Reading the interface of a minibinder against an archaeal MAGE domain protein

The target, a MAGE domain-containing protein from a Thermoprotei archaeon: MPRGARKDPRLRRALRLLLLRGRSRPGVKGSELRKILGSDYNKVLMELNGKLSKLGLRVKAVLKRGEEVELEDKEKLEDAWIGIVLSEELVEEDLRSVGWRIDDLAVLASTIVLALSLGGKVSRKNIVELLRTKIPEWRIDVALDRFIKAGYLFEGEKDLIELGWRTYMEVDVEKLIKMLSYRPSKNQSA

The starting binder, 65 residues long: MSDYKDELLREFREIAESGGDEEKLRRFREKYGISEEVGALALIAYKSGMNRRLVEAMLYVFSRR

A model of the two together, with the target as the first chain:
Amino acid sequence: MPRGARKDPRLRRALRLLLLRGRSRPGVKGSELRKILGSDYNKVLMELNGKLSKLGLRVKAVLKRGEEVELEDKEKLEDAWIGIVLSEELVEEDLRSVGWRIDDLAVLASTIVLALSLGGKVSRKNIVELLRTKIPEWRIDVALDRFIKAGYLFEGEKDLIELGWRTYMEVDVEKLIKMLSYRPSKNQSA
Amino acid sequence: MSDYKDELLREFREIAESGGDEEKLRRFREKYGISEEVGALALIAYKSGMNRRLVEAMLYVFSRR
């Protein structure tokens, strides 16, 4: 063996799986990684995460509906989609670099805050009703479809729109929820 | 003109960074034709640290005309 570094073959295998199989999909399922890497695959992922952090990358695991799963949570991790993402804040750069128009950004911003105000889901109708005096409906629909395709939004049952995995990766949704939920009552004495 | 957009965003930032005074926010909304709901949501989004370009796009689009 070469002198110097000892290589864990499972680390190299995990990296290859996340880079190569994830090219055409959002990630690799945790159950698939367990089958290939063994029952302690989450420890392999945590070690990989530590090495990636020096390169501005990290391992991220999300459930189908966008909830992030900790690598220590073996039960939820099996059902999660696991991928390699940039670890630095990218929301401004990604949104700028993809050339989104200001109207598109307004649609996304309005959708995020409206959905969270309504408990996490919002209909296309509600989004259109908010925006249609400022943006034509066809343009709102096109923007929504583009953000769904890009992973910022997710369209579930009955045309309800939810935040997609990419929004959870790029926006501090928990802080936003706290601030939307924390409102002084108008019955409070000043 | 970019002067309109820049002024709107500067005024909003001053209000948000000074604690979100309700009277100043009301005057701002009336000046730029922004609804109470949109103004409140924009302030919350800004204070929560939501992407600046997203908040600014929302404010600008709702203020046009």
């Amino acid at each position: 063996m070469p002198r110097g570094a000892r290589k864990d073959p499972r680390l190299r295998r995990a990296l290859r799986l996340l880079l190569l199989r994830g090219r055409s999909r959002p990630g690799v399922k945790g159950s698939e990684l367990r089958k290939i890497l063994g029952s302690d695959y989450n420890k392999v992922l945590m070690e990989l995460n530590g090495k990636l952090s020096k390169l501005g990358l990290r391992v991220k695991a999300v459930l189908k509906r966008g909830e992030e799963v900790e690598l220590e949570d073996k039960e939820k991790l099996e059902d999660a989609w696991i991928g390699i993402v940039l670890s630095e804040e990218l929301v401004e750069e990604d949104l700028r670099s993809v050339g989104w128009r200001i109207d598109d950004l307004a649609v996304l911003a309005s959708t995020i805050v409206l959905a969270l105000s309504l408990g996490g889901k919002v209909s296309r109708k509600n989004i259109v009703e908010l925006l249609r005096t400022k943006i034509p409906e066809w343009r709102i629909d096109v923007a929504l479809d583009r953000f769904i395709k890009a992973g910022y939004l997710f369209e579930g049952e009955k045309d309800l729109i939810e935040l997609g995995w990419r929004t959870y990766m790029e926006v501090d949704v928990e802080k936003l929820i706290k601030m939307l939920s924390y409102r002084p009552s108008k019955n409070q004495s000043a | 003109m970019s002067d309109y957009k820049d002024e709107l965003l500067r005024e909003f930032r001053e209000i948000a960074e000074s604690g979100g005074d309700e009277e100043k926010l009301r005057r701002f909304r009336e000046k730029y034709g922004i609804s109470e709901e949109v103004g409140a949501l924009a302030l919350i989004a800004y204070k929560s640290g939501m992407n600046r370009r997203l908040v600014e796009a929302m404010l600008y689009v709702f203020s046009r005309r």

The site was largely helical and hydrophobic. The binder's fourth helix laid Leu54, Ala57, Met58 and Val61 along the target helix bearing Leu105, Ala106 and Ala109, with binder Phe62 reaching target Leu130 and Leu131. The binder's third helix met target Val113 and the stretch from Lys175 to Arg183. All structures and outcomes here were computed from models of the complex, and none was measured.

Versus the starting design, Arg64→Asp was predicted to bind worse. Arg64, in the binder's tail, had formed a salt bridge with target Asp103 and hydrogen bonds with target Lys134. Aspartate only grazed Lys134. Binder Arg65 took over the salt bridge, but apparently could not make up for the loss or for a new negative charge near Asp103.

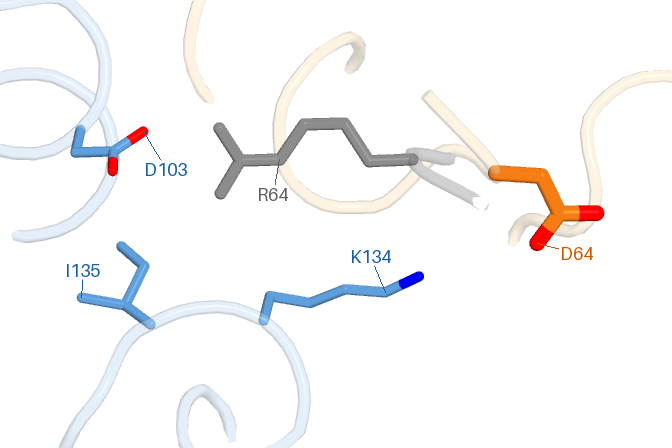
Arg64→Asp beside target Asp103, Lys134 and Ile135, with the old side chain gray, the new one orange and target residues blue. These views use one predicted model apiece and draw its polar contacts as dashes; the text follows the consensus of the predictions, so the two can differ.

Swapping in Ser48→Gly made a stronger predicted binder. Serine, on the third helix, had rested against target Lys175 and Leu176, whereas glycine only brushed that region. Losing a side chain can help where space is tight, and it may have let the helices settle together. This mutant became the best design so far.

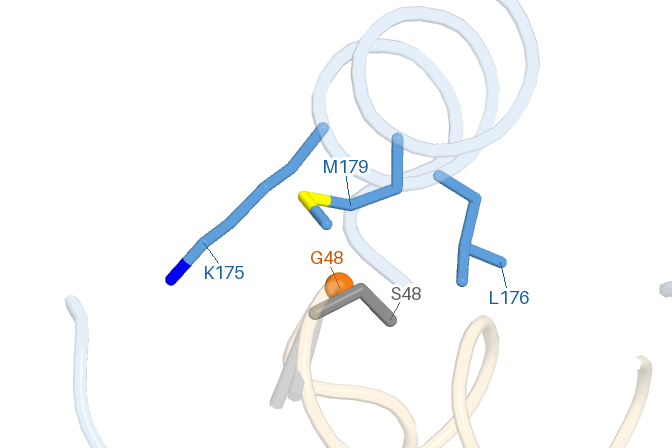
Ser48→Gly near target Lys175, Leu176 and Met179.

The mutant with Glu37→Val and Leu41→Ala was predicted to engage the target about as strongly as the best design so far. Both third-helix positions lost contact with target Leu130, and alanine scarcely reached target Val113, which leucine had covered. The contacts did not explain why this cost so little. Neither mutation was kept.

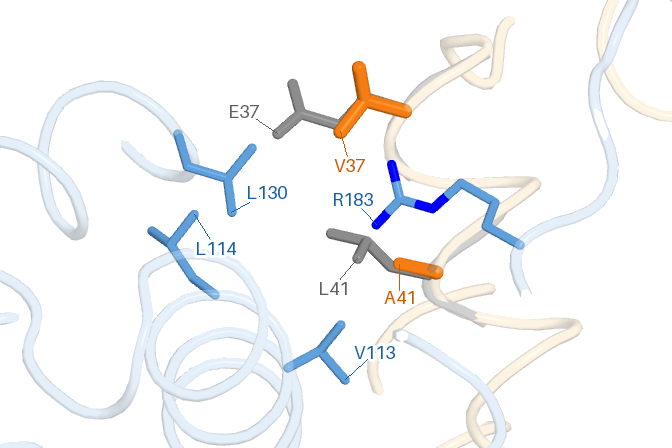
Leu41→Ala and Glu37→Val near target Val113, Leu114 and Leu130.

With Leu41→Phe, the binder gripped the target worse in the model. The ring kept target Val113 and reached Leu114 but gave up Leu130, while binder Arg64 lost a backbone hydrogen bond to target Lys134. A rigid aromatic group may have fitted poorly among these aliphatic side chains. Leucine stayed.

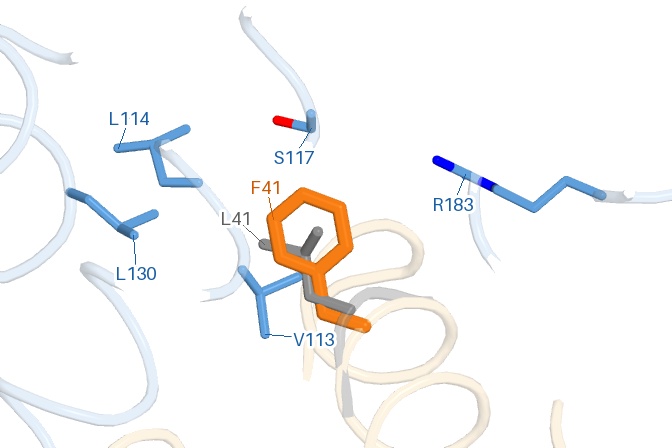
Leu41→Phe among target Val113, Leu114 and Leu130.

Versus the best design so far, Ala45→Leu with Leu54→Tyr was predicted to bind far worse. Leu45 pressed on target Val113, which alanine had only skimmed. On the fourth helix, Tyr54 gained a hydrogen bond to target Glu170 but lost leucine's contacts with target Leu95 and Ala109. Either enlargement could have crowded the hydrophobic center of the interface, and both were discarded.

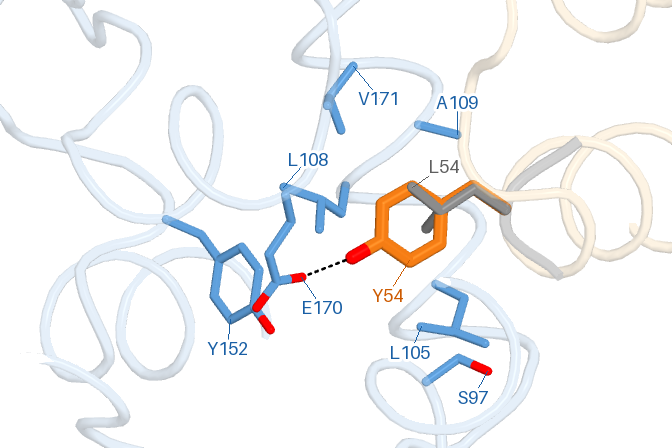
Leu54→Tyr with target Leu105, Leu108, Ala109 and Glu170.

Introducing Ile44→Tyr and Arg52→Met left a weaker predicted binder. Ile44, on the third helix, had lain against target Val113, Leu180 and Arg183. Tyrosine kept Arg183 but traded the others for Met179 and Tyr182, perhaps being too large for the original niche. Met52 lost arginine's faint contact with target Glu92, so it too may have contributed. The pair was dropped.

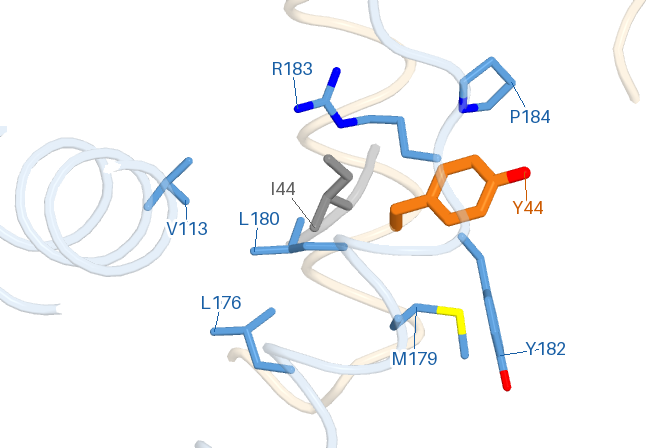
Ile44→Tyr near target Val113, Met179, Leu180, Tyr182 and Arg183.

The mutant with Asp21→Glu and Val38→Ile was predicted to engage the target more strongly than the best design so far. Binder position 21, in a loop, made no lasting target contact in either form. On the third helix, isoleucine's extra carbon turned a glancing touch on target Leu130 into real packing, and binder Phe62 gained target Ile135. That makes Ile38 the likelier cause, although it was not tested alone. Both were carried forward.

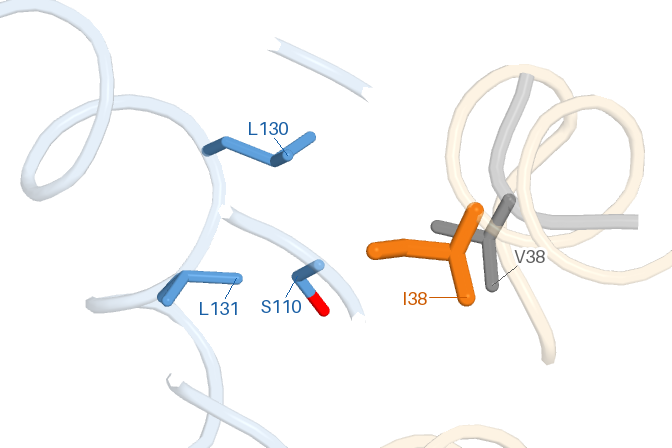
Val38→Ile beside target Ser110, Leu130 and Leu131.

With Leu41→Met and Phe62→Met, the modelled grip on the target improved. Leu41 had been touching target Val113 and Leu114, and methionine added Ser110 and Leu130. Met62, at the end of the fourth helix, kept target Leu131 and Lys134 but let go of Ile135. Flexible, unbranched chains plausibly followed this uneven surface better, though their separate effects were unknown. This became the best design so far.

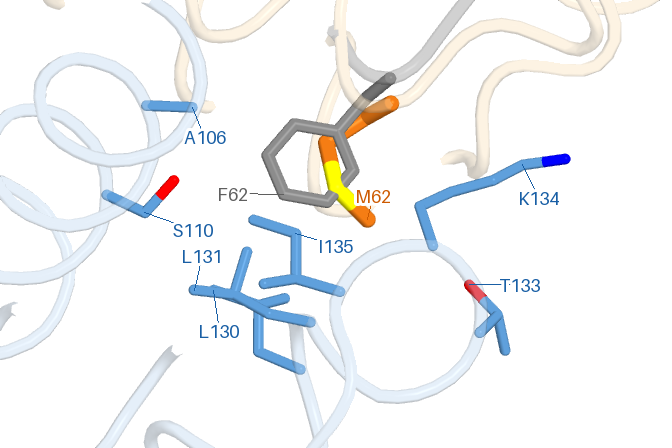
Phe62→Met among target Leu130, Leu131, Lys134 and Ile135.

Versus that design, Glu37→Lys with Ser63→Val was predicted to bind worse. Lysine lay against target Leu130 as glutamate had, while valine, in the binder's tail, lost serine's light touch on target Lys134. Binder Arg64 even regained its salt bridge with target Asp103, which had lapsed along the way. The contacts offered no clear explanation, and neither mutation was retained.

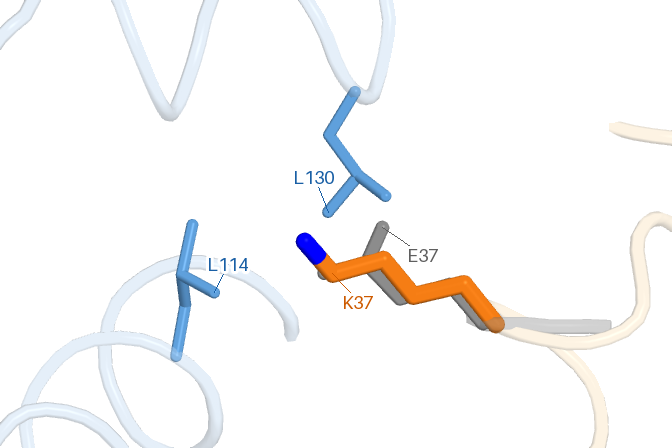
Glu37→Lys near target Leu114 and Leu130.

Swapping in Glu37→Leu and Ala57→Leu gave a far weaker predicted binder. The complex could not be modelled reliably, so the new contacts were unknown. Ala57 had sat directly against target Leu105 and Ala106, where leucine would probably collide with the helix. Since position 37 had accepted valine in an earlier pair, Leu57 was the stronger suspect. Both were set aside.

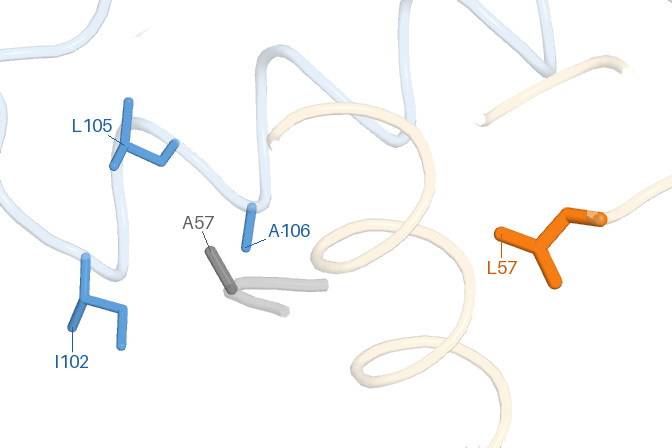
Ala57→Leu laid onto the earlier design's pose, facing target Ile102, Leu105 and Ala106.

The Gly49→Lys mutant was predicted to engage the target about as strongly as the best design so far. This binder loop position had made no consistent contact, and lysine now reached target Lys175, while binder Ile44 lost target Met179. Bringing like charges together probably offered little. Glycine remained.

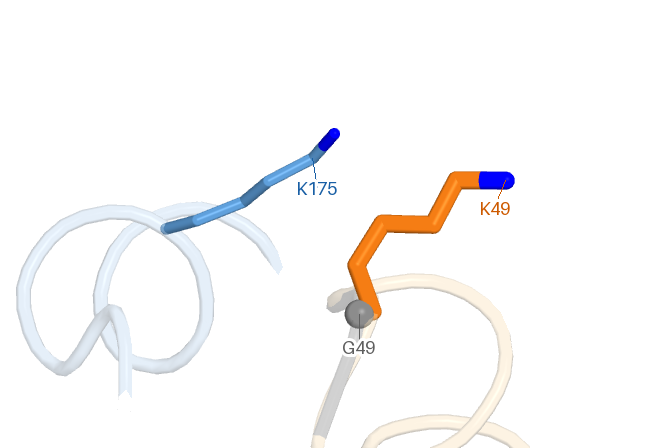
Gly49→Lys beside target Lys175.

With Met41→Thr, the predicted grip was far worse. Of methionine's contacts with target Ser110, Val113, Leu114 and Leu130, only Val113 survived, and binder Met62 lost target Leu131. Shortness alone may not explain this, because alanine had been tolerated in an earlier pair. Threonine also brings a polar hydroxyl to a greasy patch and a branched shape that suits helices poorly. Methionine stayed.

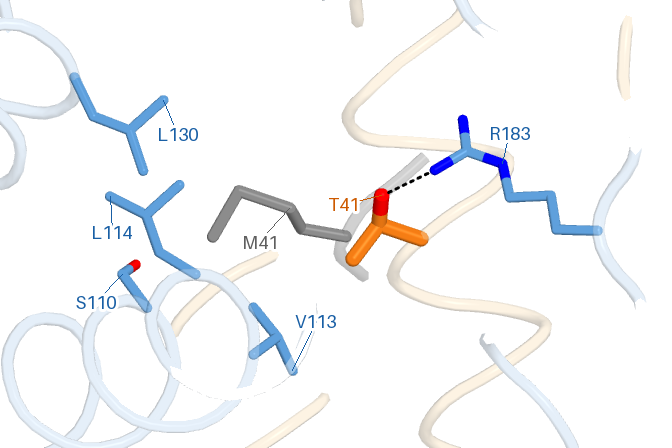
Met41→Thr among target Ser110, Val113, Leu114 and Leu130.

Versus the best design so far, Glu22→Ser with Arg53→Lys was predicted to bind about equally well. Position 22, on the binder's second helix, held no stable target contact either way. Arg53, on the fourth, had skimmed target Asp94, Trp100 and Leu105, and lysine just as lightly met Ser97 and Leu105. Such marginal positions presumably had little to gain or lose, and neither mutation was adopted.

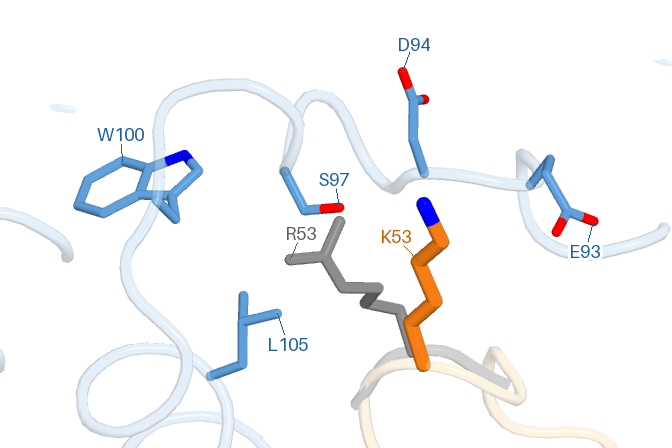
Arg53→Lys near target Asp94, Ser97, Trp100 and Leu105.

Introducing Ile44→Leu and Gly48→Ala left a far weaker predicted binder. Leucine touched target Met179 and Leu180, just as isoleucine had. Alanine pressed on target Lys175, Leu176 and Met179, which glycine had only brushed. Together with the earlier gain from removing serine, this suggested that even a methyl group crowded position 48, although leucine's different branching could also have mattered. Both were rejected.

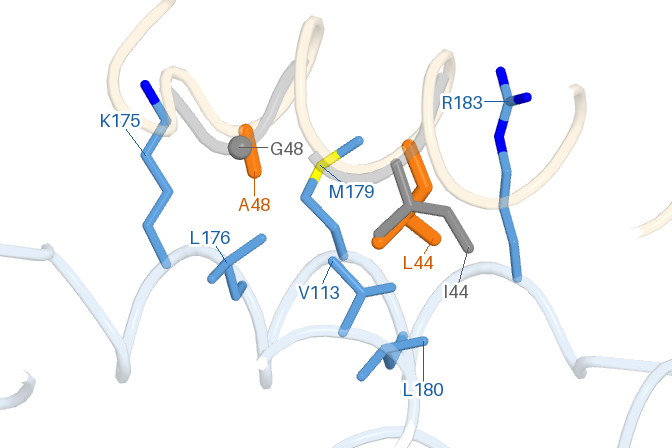
Ile44→Leu and Gly48→Ala facing target Lys175, Leu176, Met179 and Leu180.

The mutant with Lys47→Glu and Arg64→Lys was predicted to engage the target about as strongly as the best design so far. Glu47, on the third helix, kept lysine's contact with target Met179 and added a salt bridge to target Arg183. Exposed salt bridges often gain little because they compete with water. Lys64 preserved the positive charge and, like arginine in this design, merely grazed target Lys134. Neither was kept.

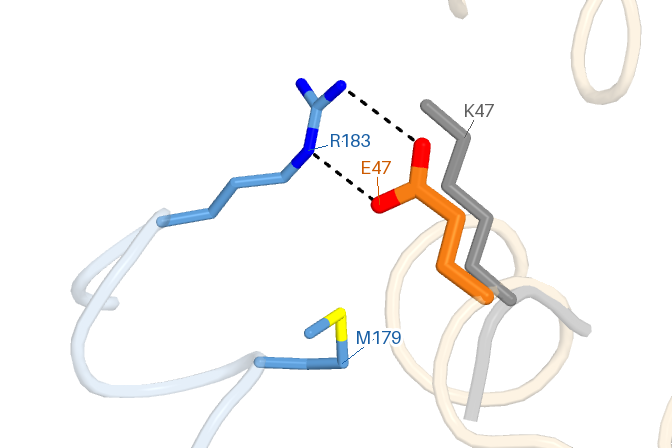
Lys47→Glu beside target Met179 and Arg183.

The best design overall carried Asp21→Glu, Val38→Ile, Leu41→Met, Ser48→Gly and Phe62→Met. It was predicted to bind far better than the start, with a confidently modelled interface.

Its sequence: MSDYKDELLREFREIAESGGEEEKLRRFREKYGISEEIGAMALIAYKGGMNRRLVEAMLYVMSRR

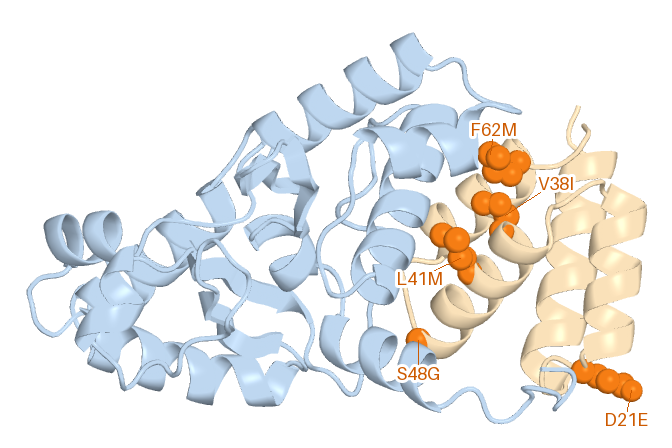
The final complex, with the target pale blue, the binder pale orange and side chains that differ from the start as orange spheres.

For this target, the predictions favored closely fitted hydrophobic side chains on two binder helices. On the third helix, that meant Ile38 against target Leu130, flexible Met41 spanning target Ser110, Val113, Leu114 and Leu130, and Ile44 against target Met179 and Leu180. On the fourth, Leu54, Ala57, Met58 and Val61 followed the target helix from Ile102 to Ala109, and Met62 met target Leu131 and Lys134. Where the binder passed close to the target, the favored residues were small: glycine at 48 and, less certainly, alanine at 45 and 57.

The predictions argued against phenylalanine or threonine at binder position 41 and aspartate at 64. Tyrosine at 44 or 54 and leucine at 44 were also suspect, though tested only in pairs. Changes at binder positions 47, 49 and 53 made little predicted difference, and a new salt bridge or hydrogen bond was no guarantee of a better design.